# Editing a minibinder against a luciferase-like protein

The starting design is an 86-residue, three-helix minibinder against a luciferase-like domain-containing protein from Actinomycetota.

Target: MSDTATTDPATETDGPSLKPALGRFGVWTGQPVSPEQAVEIEKLGYGTVWVGASPAAELAFVEPILEKTDTLQVATGIVNIWTADAGEVAKSYHRIEKAFPGRFLLGIGVGHPEHTQEYTKPYQALVDYLDALDAAKVPTSRMVIAALGPKVLKLAAQRSAGAHPYLTTPVHTGQARELLGPTVLIAPEHKVVLTNDADRAREIGRETVDFYLGLSNYVNNWKRLGFTDEDLTRPGSDRFIDAVVAHGTPDEIAERLSEHLAAGADHVAIQVLGGSDELLSTLEELAGPLGLTARG

Starting design: MLTEEQKELKKKYREIFDKSIEEHKELMEKTDSIEVVEKAGQALFETNYEAKKELFTEEEQEEMEKKLEEVFKEMFKFIKEKRKKK

Folding the sequences together gives this model.
């Protein structure tokens, strides 16, 4: 077996190129954080801010954040392929990338079709959107795809840097890592409530997940992750709520979020529940336990 | 030709799919959150139908796709309306 050449580990490649450099932990919000908040988030050691809830194709929120920060990444989690034209998104991507090389990650996902257009099956619509972005020269290494099931996870691995799952557990992360191999980005979102009061934390968690507990497709997905019918009967068992919403002391929350990393995630995007007033205070309390700053 | 076990699984998945369509429509009446509706739509797309569509004939798949299309069009209207109010 002497034909195996020794390669410098720094030059070895194994599948898709280098993963986006997002840091180990980031912040997910449904509205863009302010540039001032982004500065504080960066100072605390978080690597990425994710903006969800289908931002508009112009992505006008991105440059103000990047202008005020030095290394922070901005990502969409996610742009909805039906509501944000691929051509316009590509223009926005190139505008941002030209001004701030390597600091924007384009997250895309399937939501719902454009009202005025012929319906395309959602999987094919996602493929067509990716083809349009490729034709517009948006690199696959600068994209991530919302993906939960094996078929879309594989598409994310083939056509982007990787997957951005949500409403999952570290069990799903482990399954995704095993399915996709070591070189694909896996960057789940996870919900957090920092409070001294476990009953209050679970109440907030239940309010958040109650809508999804009313949906058979989510309930069945969670059953495949090991939750019983009893766990998933509204309003949800404590066991279920604790698994999908990390709460407790800062150390307990940090441990729960770190379970995704131990299971094979590259990054965890933290969604702080309880409104914008709790965002920075929660992130500050978590930074030490997450290993982002020196404790104390 | 489906086995008896596959026939039972197909029936179960069709019932879950039809129920999920209605649950999603009802959800949009109960929330104002774009995030909630977006995340619900992603799961509806990915999970039970896509994973099990090989159990269904092409005609059945087209019928199910029409139901899915209607829900997705309603979601588009929902998000468009909520963006105007923000």
């Amino acid at each position: 077996m002497s034909d195996t050449a020794t390669t410098d580990p720094a030059t070895e490649t194994d599948g898709p190129s280098l993963k986006p450099a997002l840091g180990r932990f980031g912040v997910w919000t449904g509205q863009p954080v302010s540039p001032e908040q982004a500065v504080e988030i960066e100072k605390l050691g978080y690597g990425t801010v994710w903006v969800g809830a289908s931002p508009a194709a112009e992505l006008a929120f991105v440059e103000p954040i990047l202008e005020k920060t030095d290394t922070l990444q901005v990502a969409t989690g996610i742009v909805n392929i039906w509501t944000a034209d691929a051509g316009e998104v590509a223009k926005s991507y190139h505008r941002i990338e030209k001004a701030f090389p390597g600091r924007f990650l384009l997250g895309i996902g399937v939501g719902h079709p454009e009202h005025t257009q012929e319906y395309t099956k959602p999987y094919q619509a996602l493929v067509d959107y990716l083809d349009a972005l490729d034709a517009a020269k948006v690199p696959t290494s600068r994209m991530v795809i919302a993906a939960l099931g094996p078929k879309v996870l594989k598409l994310a691995a083939q056509r982007s840097a990787g997957a951005h799952p949500y409403l999952t557990t570290p069990v799903h992360t482990g399954q995704a890592r095993e399915l996709l191999g070591p070189t694909v980005l896996i960057a789940p979102e996870h919900k957090v409530v920092l409070t001294n009061d476990a009953d209050r934390a679970r109440e907030i968690g239940r309010e958040t997940v109650d809508f999804y507990l009313g949906l058979s497709n989510y309930v069945n997905n969670w059953k495949r992750l090991g939750f019983t019918d009893e766990d998933l009967t509204r309003p949800g068992s404590d066991r279920f709520i604790d698994a999908v919403v990390a709460h407790g002391t800062p150390d307990e929350i940090a441990e729960r979020l770190s379970e995704h990393l131990a299971a094979g995630a590259d990054h965890v995007a933290i969604q702080v529940l309880g409104g914008s007033d709790e965002l920075l205070s929660t992130l500050e309390e978590l930074a030490g336990p997450l290993g982002l700053t020196a404790r104390g | 030709m489906l086995t008896e076990e596959q026939k039972e699984l197909k029936k179960k998945y069709r019932e879950i799919f039809d129920k999920s369509i209605e649950e999603h429509k009802e959800l949009m009446e109960k929330t104002d959150s774009i995030e909630v509706v977006e995340k619900a739509g992603q799961a509806l797309f990915e999970t039970n139908y896509e994973a099990k569509k090989e159990l269904f004939t092409e005609e059945e798949q087209e019928e199910m796709e029409k139901k899915l299309e209607e829900v997705f069009k309603e979601m588009f209207k929902f998000i468009k309306e909520k963006r105007k109010k923000k």

Helix 2 supplies most of the interface, with helices 1 and 3 adding contacts alongside. Structures and outcomes alike come from computer prediction, without any laboratory measurement.

Each variant is compared with the working design, the best so far. Target residues are always marked "target"; all others are the binder's.

## E46W

Would E46W be preferred over the starting design?

Result: No, the starting design is predicted to bind better. E46, on helix 2, hydrogen-bonds to the backbone of target L148 and G149. Bulky tryptophan probably cannot substitute, though the variant cannot be placed reliably.

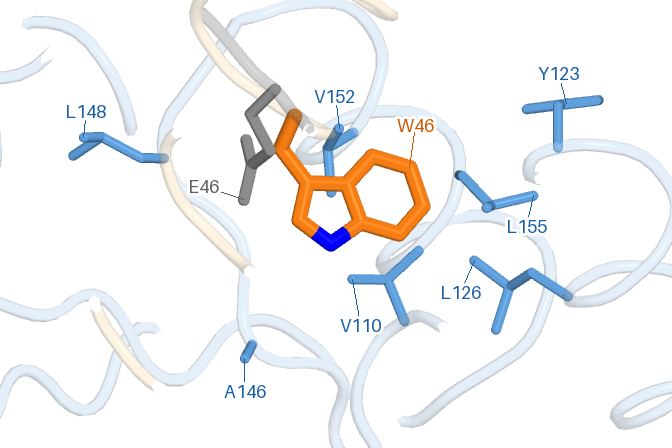
E46W (old side chain gray, new orange) near target V110, Y123, L148 and V152 (blue). The close-ups each come from a single predicted structure, whose polar contacts are dashed; the text counts only contacts that most of the models share.

## A40F+E46N

How does A40F+E46N affect recognition of the target?

Result: Predicted recognition suffers. A40, on helix 2, only grazes target Y212, L215 and Y218. Phenylalanine adds bulk there, while N46 removes a charge. Without a dependable pose or separate variants, the cause remains open.

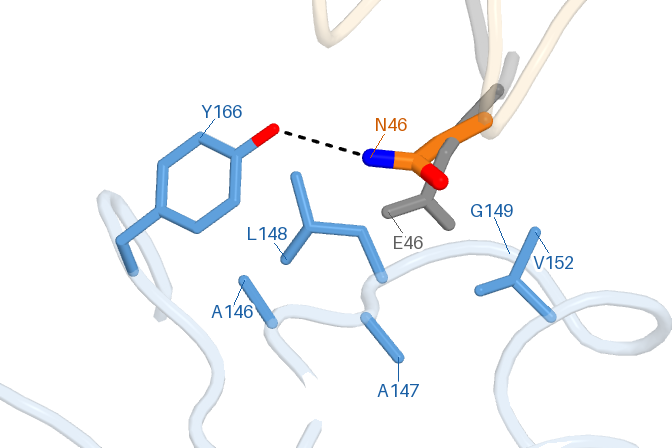
E46N near target L148, G149 and V152.

## Y49T

Is binding preserved, improved or reduced following Y49T?

Result: Greatly improved, in the prediction. Y49, on helix 2, has no lasting target contact. T49 rests against target Y123 and K151 and hydrogen-bonds to the latter through its backbone. E50 also reaches target K151, suggesting that the smaller side chain lets the helix settle closer. Y49T joins the working design.

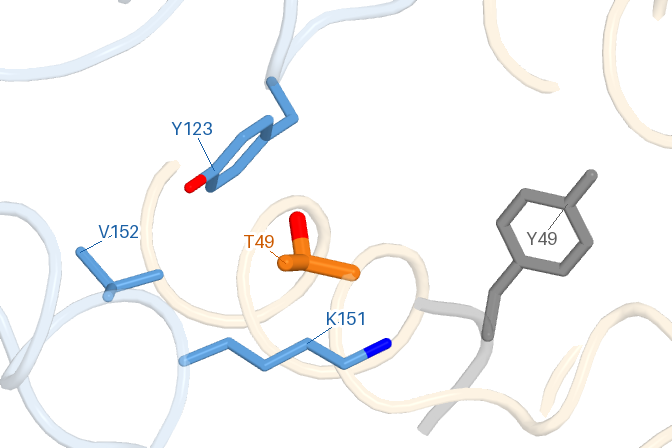
Y49T near target Y123, K151 and V152, with the old binder overlaid on the new pose.

## E23K

What is the impact of E23K on binding strength?

Result: Predicted strength falls sharply. E23, on helix 1, touches target L215 and hydrogen-bonds to the side chain and backbone of target S216. Lysine loses these contacts and lies near target R234, which probably repels it.

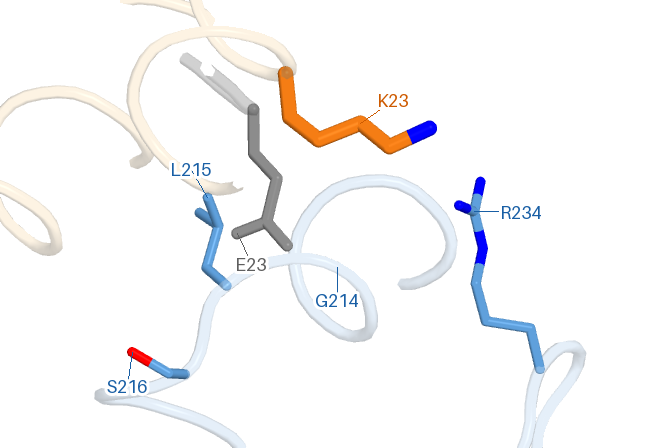
E23K near target L215, S216 and R234.

## E65D+K86Q

How does E65D+K86Q alter the interaction?

Result: The modelled interaction is enhanced. On helix 3, the shorter D65 keeps the hydrogen bond to target Y119 and adds contact with target P122. Terminal Q86 hydrogen-bonds to target Q31, whereas lysine had no stable partner. Either edit could be responsible, and both join the working design.

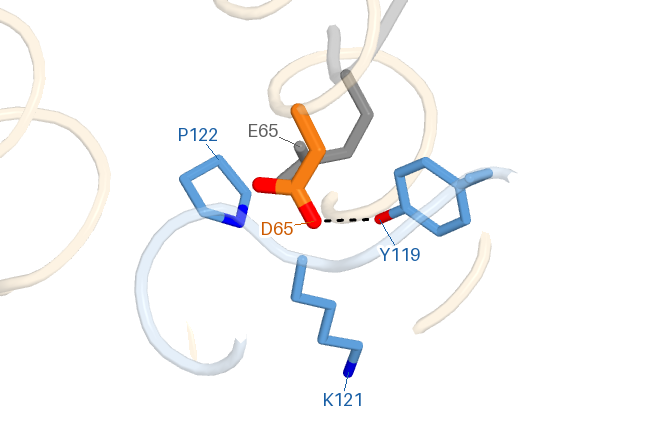
E65D near target Y119, K121 and P122.

## R83K

Would R83K be preferred over the working design?

Result: No; neither is predicted to bind better. Near the end of helix 3, lysine keeps arginine's hydrogen bond to the backbone of target S54 and adds one to target A53. Either donor seems adequate, and R83 stays.

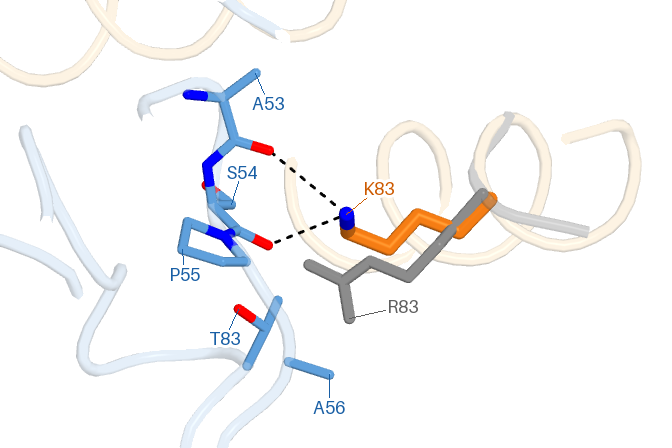
R83K near target A53 and S54.

## V36I

What does V36I do to recognition?

Result: Predicted recognition looks essentially the same. V36, on helix 2, lies against target F211 and Y212. Isoleucine retains this hydrophobic packing and also reaches target T208, without evident benefit. V36 stays.

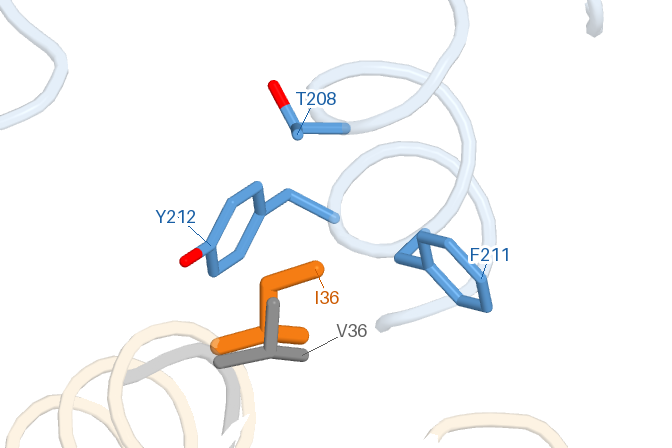
V36I near target T208, F211 and Y212.

## E46D+R83K

Does E46D+R83K preserve, improve or reduce binding?

Result: Predicted binding is preserved. D46 retains the hydrogen bonds to the backbone of target L148 and G149, and K83 behaves as it did alone. Alongside the tryptophan and asparagine variants, this suggests that the target loop favors a carboxylate, a strong hydrogen-bond acceptor. Neither edit is kept.

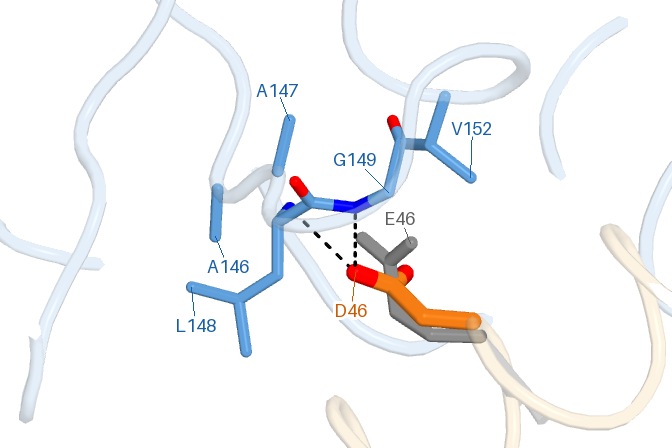
E46D near target L148, G149 and V152.

## V36I+E50D

How does binding strength respond to V36I+E50D?

Result: Computed strength is about unchanged. I36 again reaches target T208. E50 lies along target G149, P150 and K151, hydrogen-bonding to the backbone, while the shorter aspartate only brushes them. Those contacts appear dispensable. Neither edit is kept.

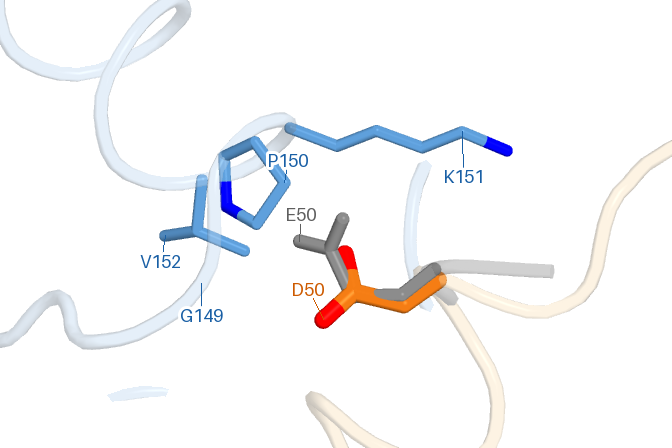
E50D near target G149, P150 and K151.

## I16L+K39Y

What happens to the interaction with I16L+K39Y?

Result: The predicted interaction is greatly diminished. On helix 1, I16 touches target S216, N217 and N220; leucine keeps only the first. On helix 2, Y39 gains contact with target L167 but forfeits lysine's salt bridge to target E189. This pair alone cannot separate their effects.

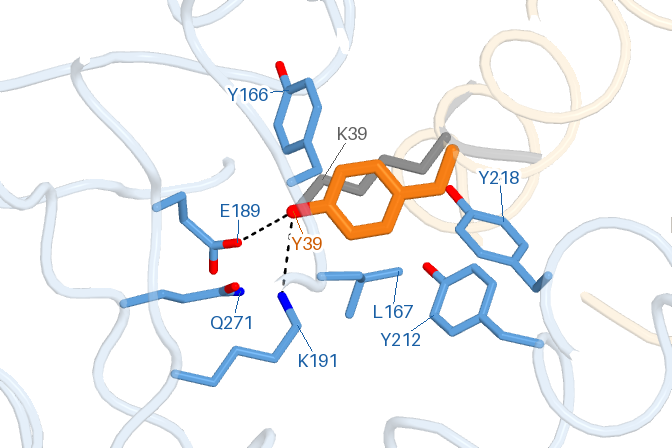
K39Y near target L167, E189 and Y212.

## S20R+K73R

Would S20R+K73R be preferred for engaging the target?

Result: No, the working design is predicted to bind far better. S20, on helix 1, hydrogen-bonds to the backbone of target N217. Arginine loses that bond, and neighboring I16 loses its packing. On helix 3, position 73 touches target W82 either way. Crowding at position 20 is plausible, but that edit is not isolated.

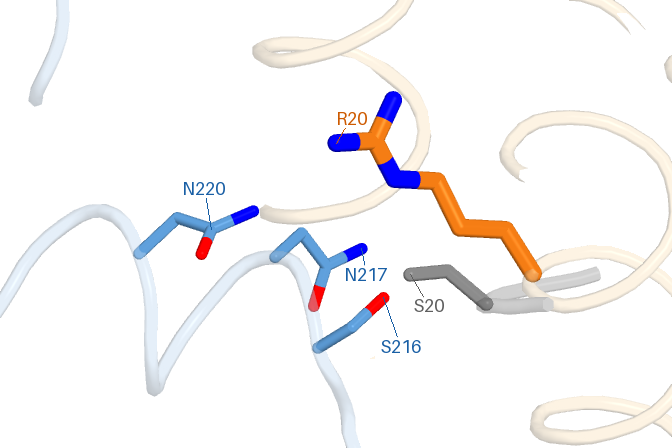
S20R near target S216, N217 and N220.

## E23D+L27M

How does recognition change with E23D+L27M?

Result: Modelled recognition suffers badly. D23 keeps its charge but loses the hydrogen bonds to target S216, while M27 contacts target F211 as leucine does. A43 and T47 also lose hydrogen bonds to target N217. Glutamate's reach may matter, although methionine could contribute.

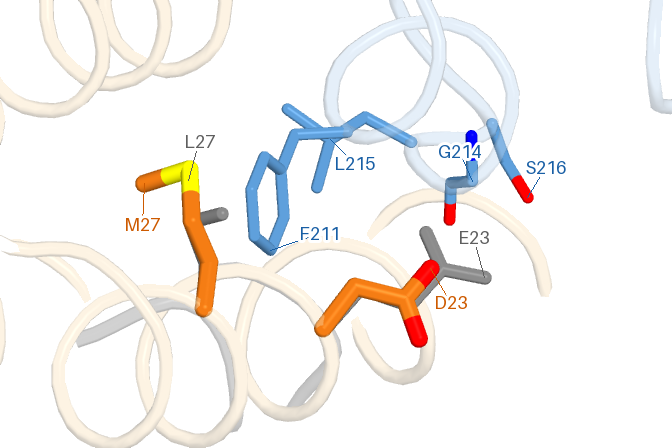
E23D+L27M near target F211, L215 and S216.

## R83W

Is binding preserved, improved or reduced after R83W?

Result: Preserved, as computed. Tryptophan maintains the hydrogen bond to the backbone of target S54 and touches target A56 and T83, while Q86 loses its bond to target Q31. The site seems to accept very different donors. R83 stays.

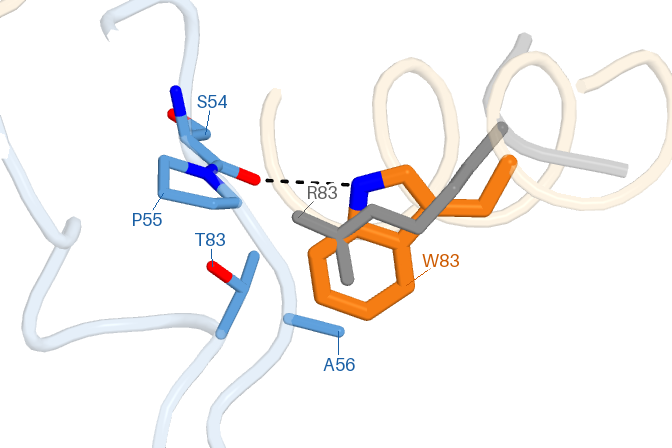
R83W near target S54, A56 and T83.

## K39Y

What impact does K39Y alone have on binding strength?

Result: Predicted strength drops steeply, even without I16L. Tyrosine sits against target W28 and Y212 but cannot form the salt bridge to target E189. The bridge from E35 to target K191 also disappears, suggesting that K39 supports a network of charges.

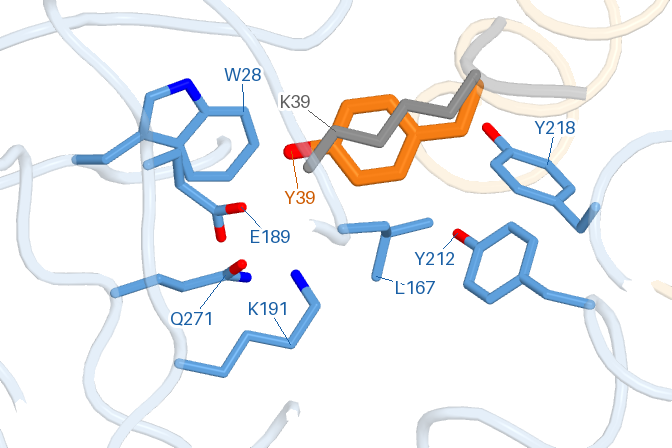
K39Y near target W28, E189, K191 and Y212.

## Q42F

How does Q42F alter the interaction?

Result: It leaves the predicted interaction essentially unaltered. Q42, on helix 2, hydrogen-bonds to the backbone of target V110 and A146. Phenylalanine gives up those bonds but adds packing against target I78 and G109, which may compensate. Q42 stays.

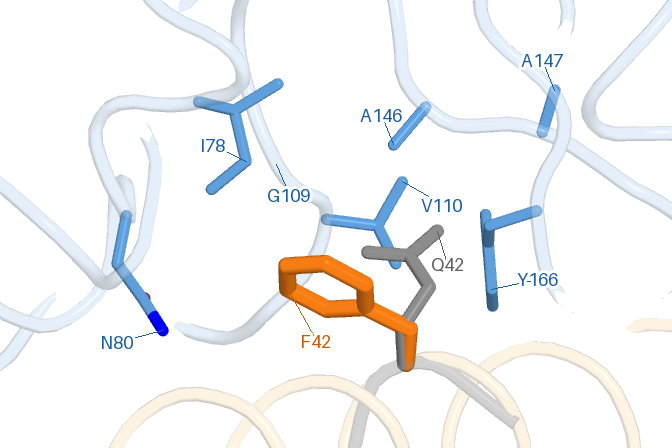
Q42F near target I78, G109, V110 and A146.

## I16P+E35K

Would I16P+E35K be preferred over the working design?

Result: No, the working design is expected to bind far better. E35, on helix 2, pairs with target K191 and contacts target W28 and Q271; lysine finds no consistent partner. P16 retains only target N220, and the binder shifts, with L27 and T31 leaving target F211. Charge reversal, proline's tendency to disrupt helices, or both could be responsible.

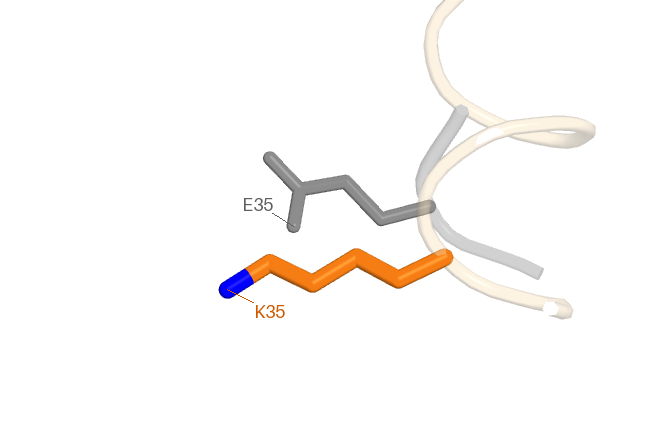
E35K, with the old binder overlaid on the new pose and no target residue close enough to draw.

## L44Y

How does L44Y affect recognition?

Result: Predicted recognition suffers greatly. L44, on helix 2, scarcely reaches target N217. Tyrosine rests against that residue, while S20 loses its packing there and switches its hydrogen bond from the backbone to the side chain. The larger ring may disturb this junction, though the contacts do not clearly explain so large a loss.

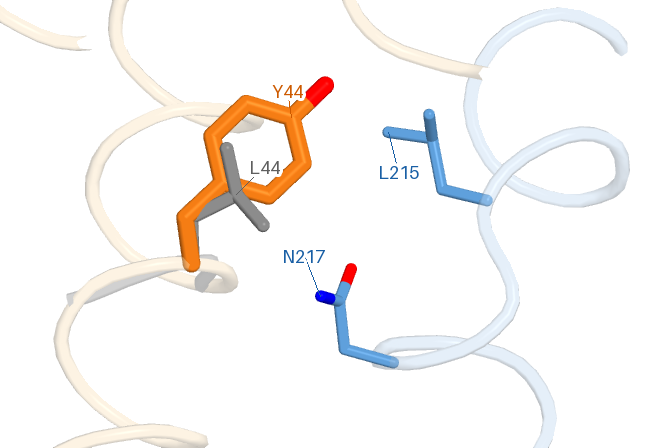
L44Y near target L215 and N217.

## What this target wants from a binder

The best design carries Y49T+E65D+K86Q. Its interface is confidently modelled, and it is predicted to bind far better than the start.

Final design: MLTEEQKELKKKYREIFDKSIEEHKELMEKTDSIEVVEKAGQALFETNTEAKKELFTEEEQEEMDKKLEEVFKEMFKFIKEKRKKQ

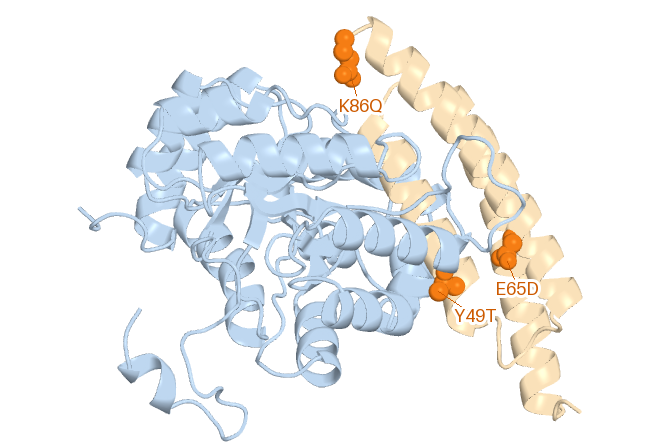
The final complex, with the target pale blue, the binder pale orange and the changed side chains as orange spheres.

On helix 2, the predictions favor threonine over tyrosine at 49, lysine at 39 facing target E189, and an acidic side chain at 46. E35 opposite target K191 probably matters too. On helix 1, they favor glutamate at 23 reaching target S216 and, on paired evidence only, isoleucine at 16 and a small polar serine at 20. D65 and Q86 are favored together.

There is latitude for valine or isoleucine at 36, glutamine or phenylalanine at 42, either acid at 50, and varied hydrogen-bond donors at 83. The predictions argue against breaking the salt bridges, placing positive charge at 23 or proline at 16, and adding bulk at 20, 44 or 46.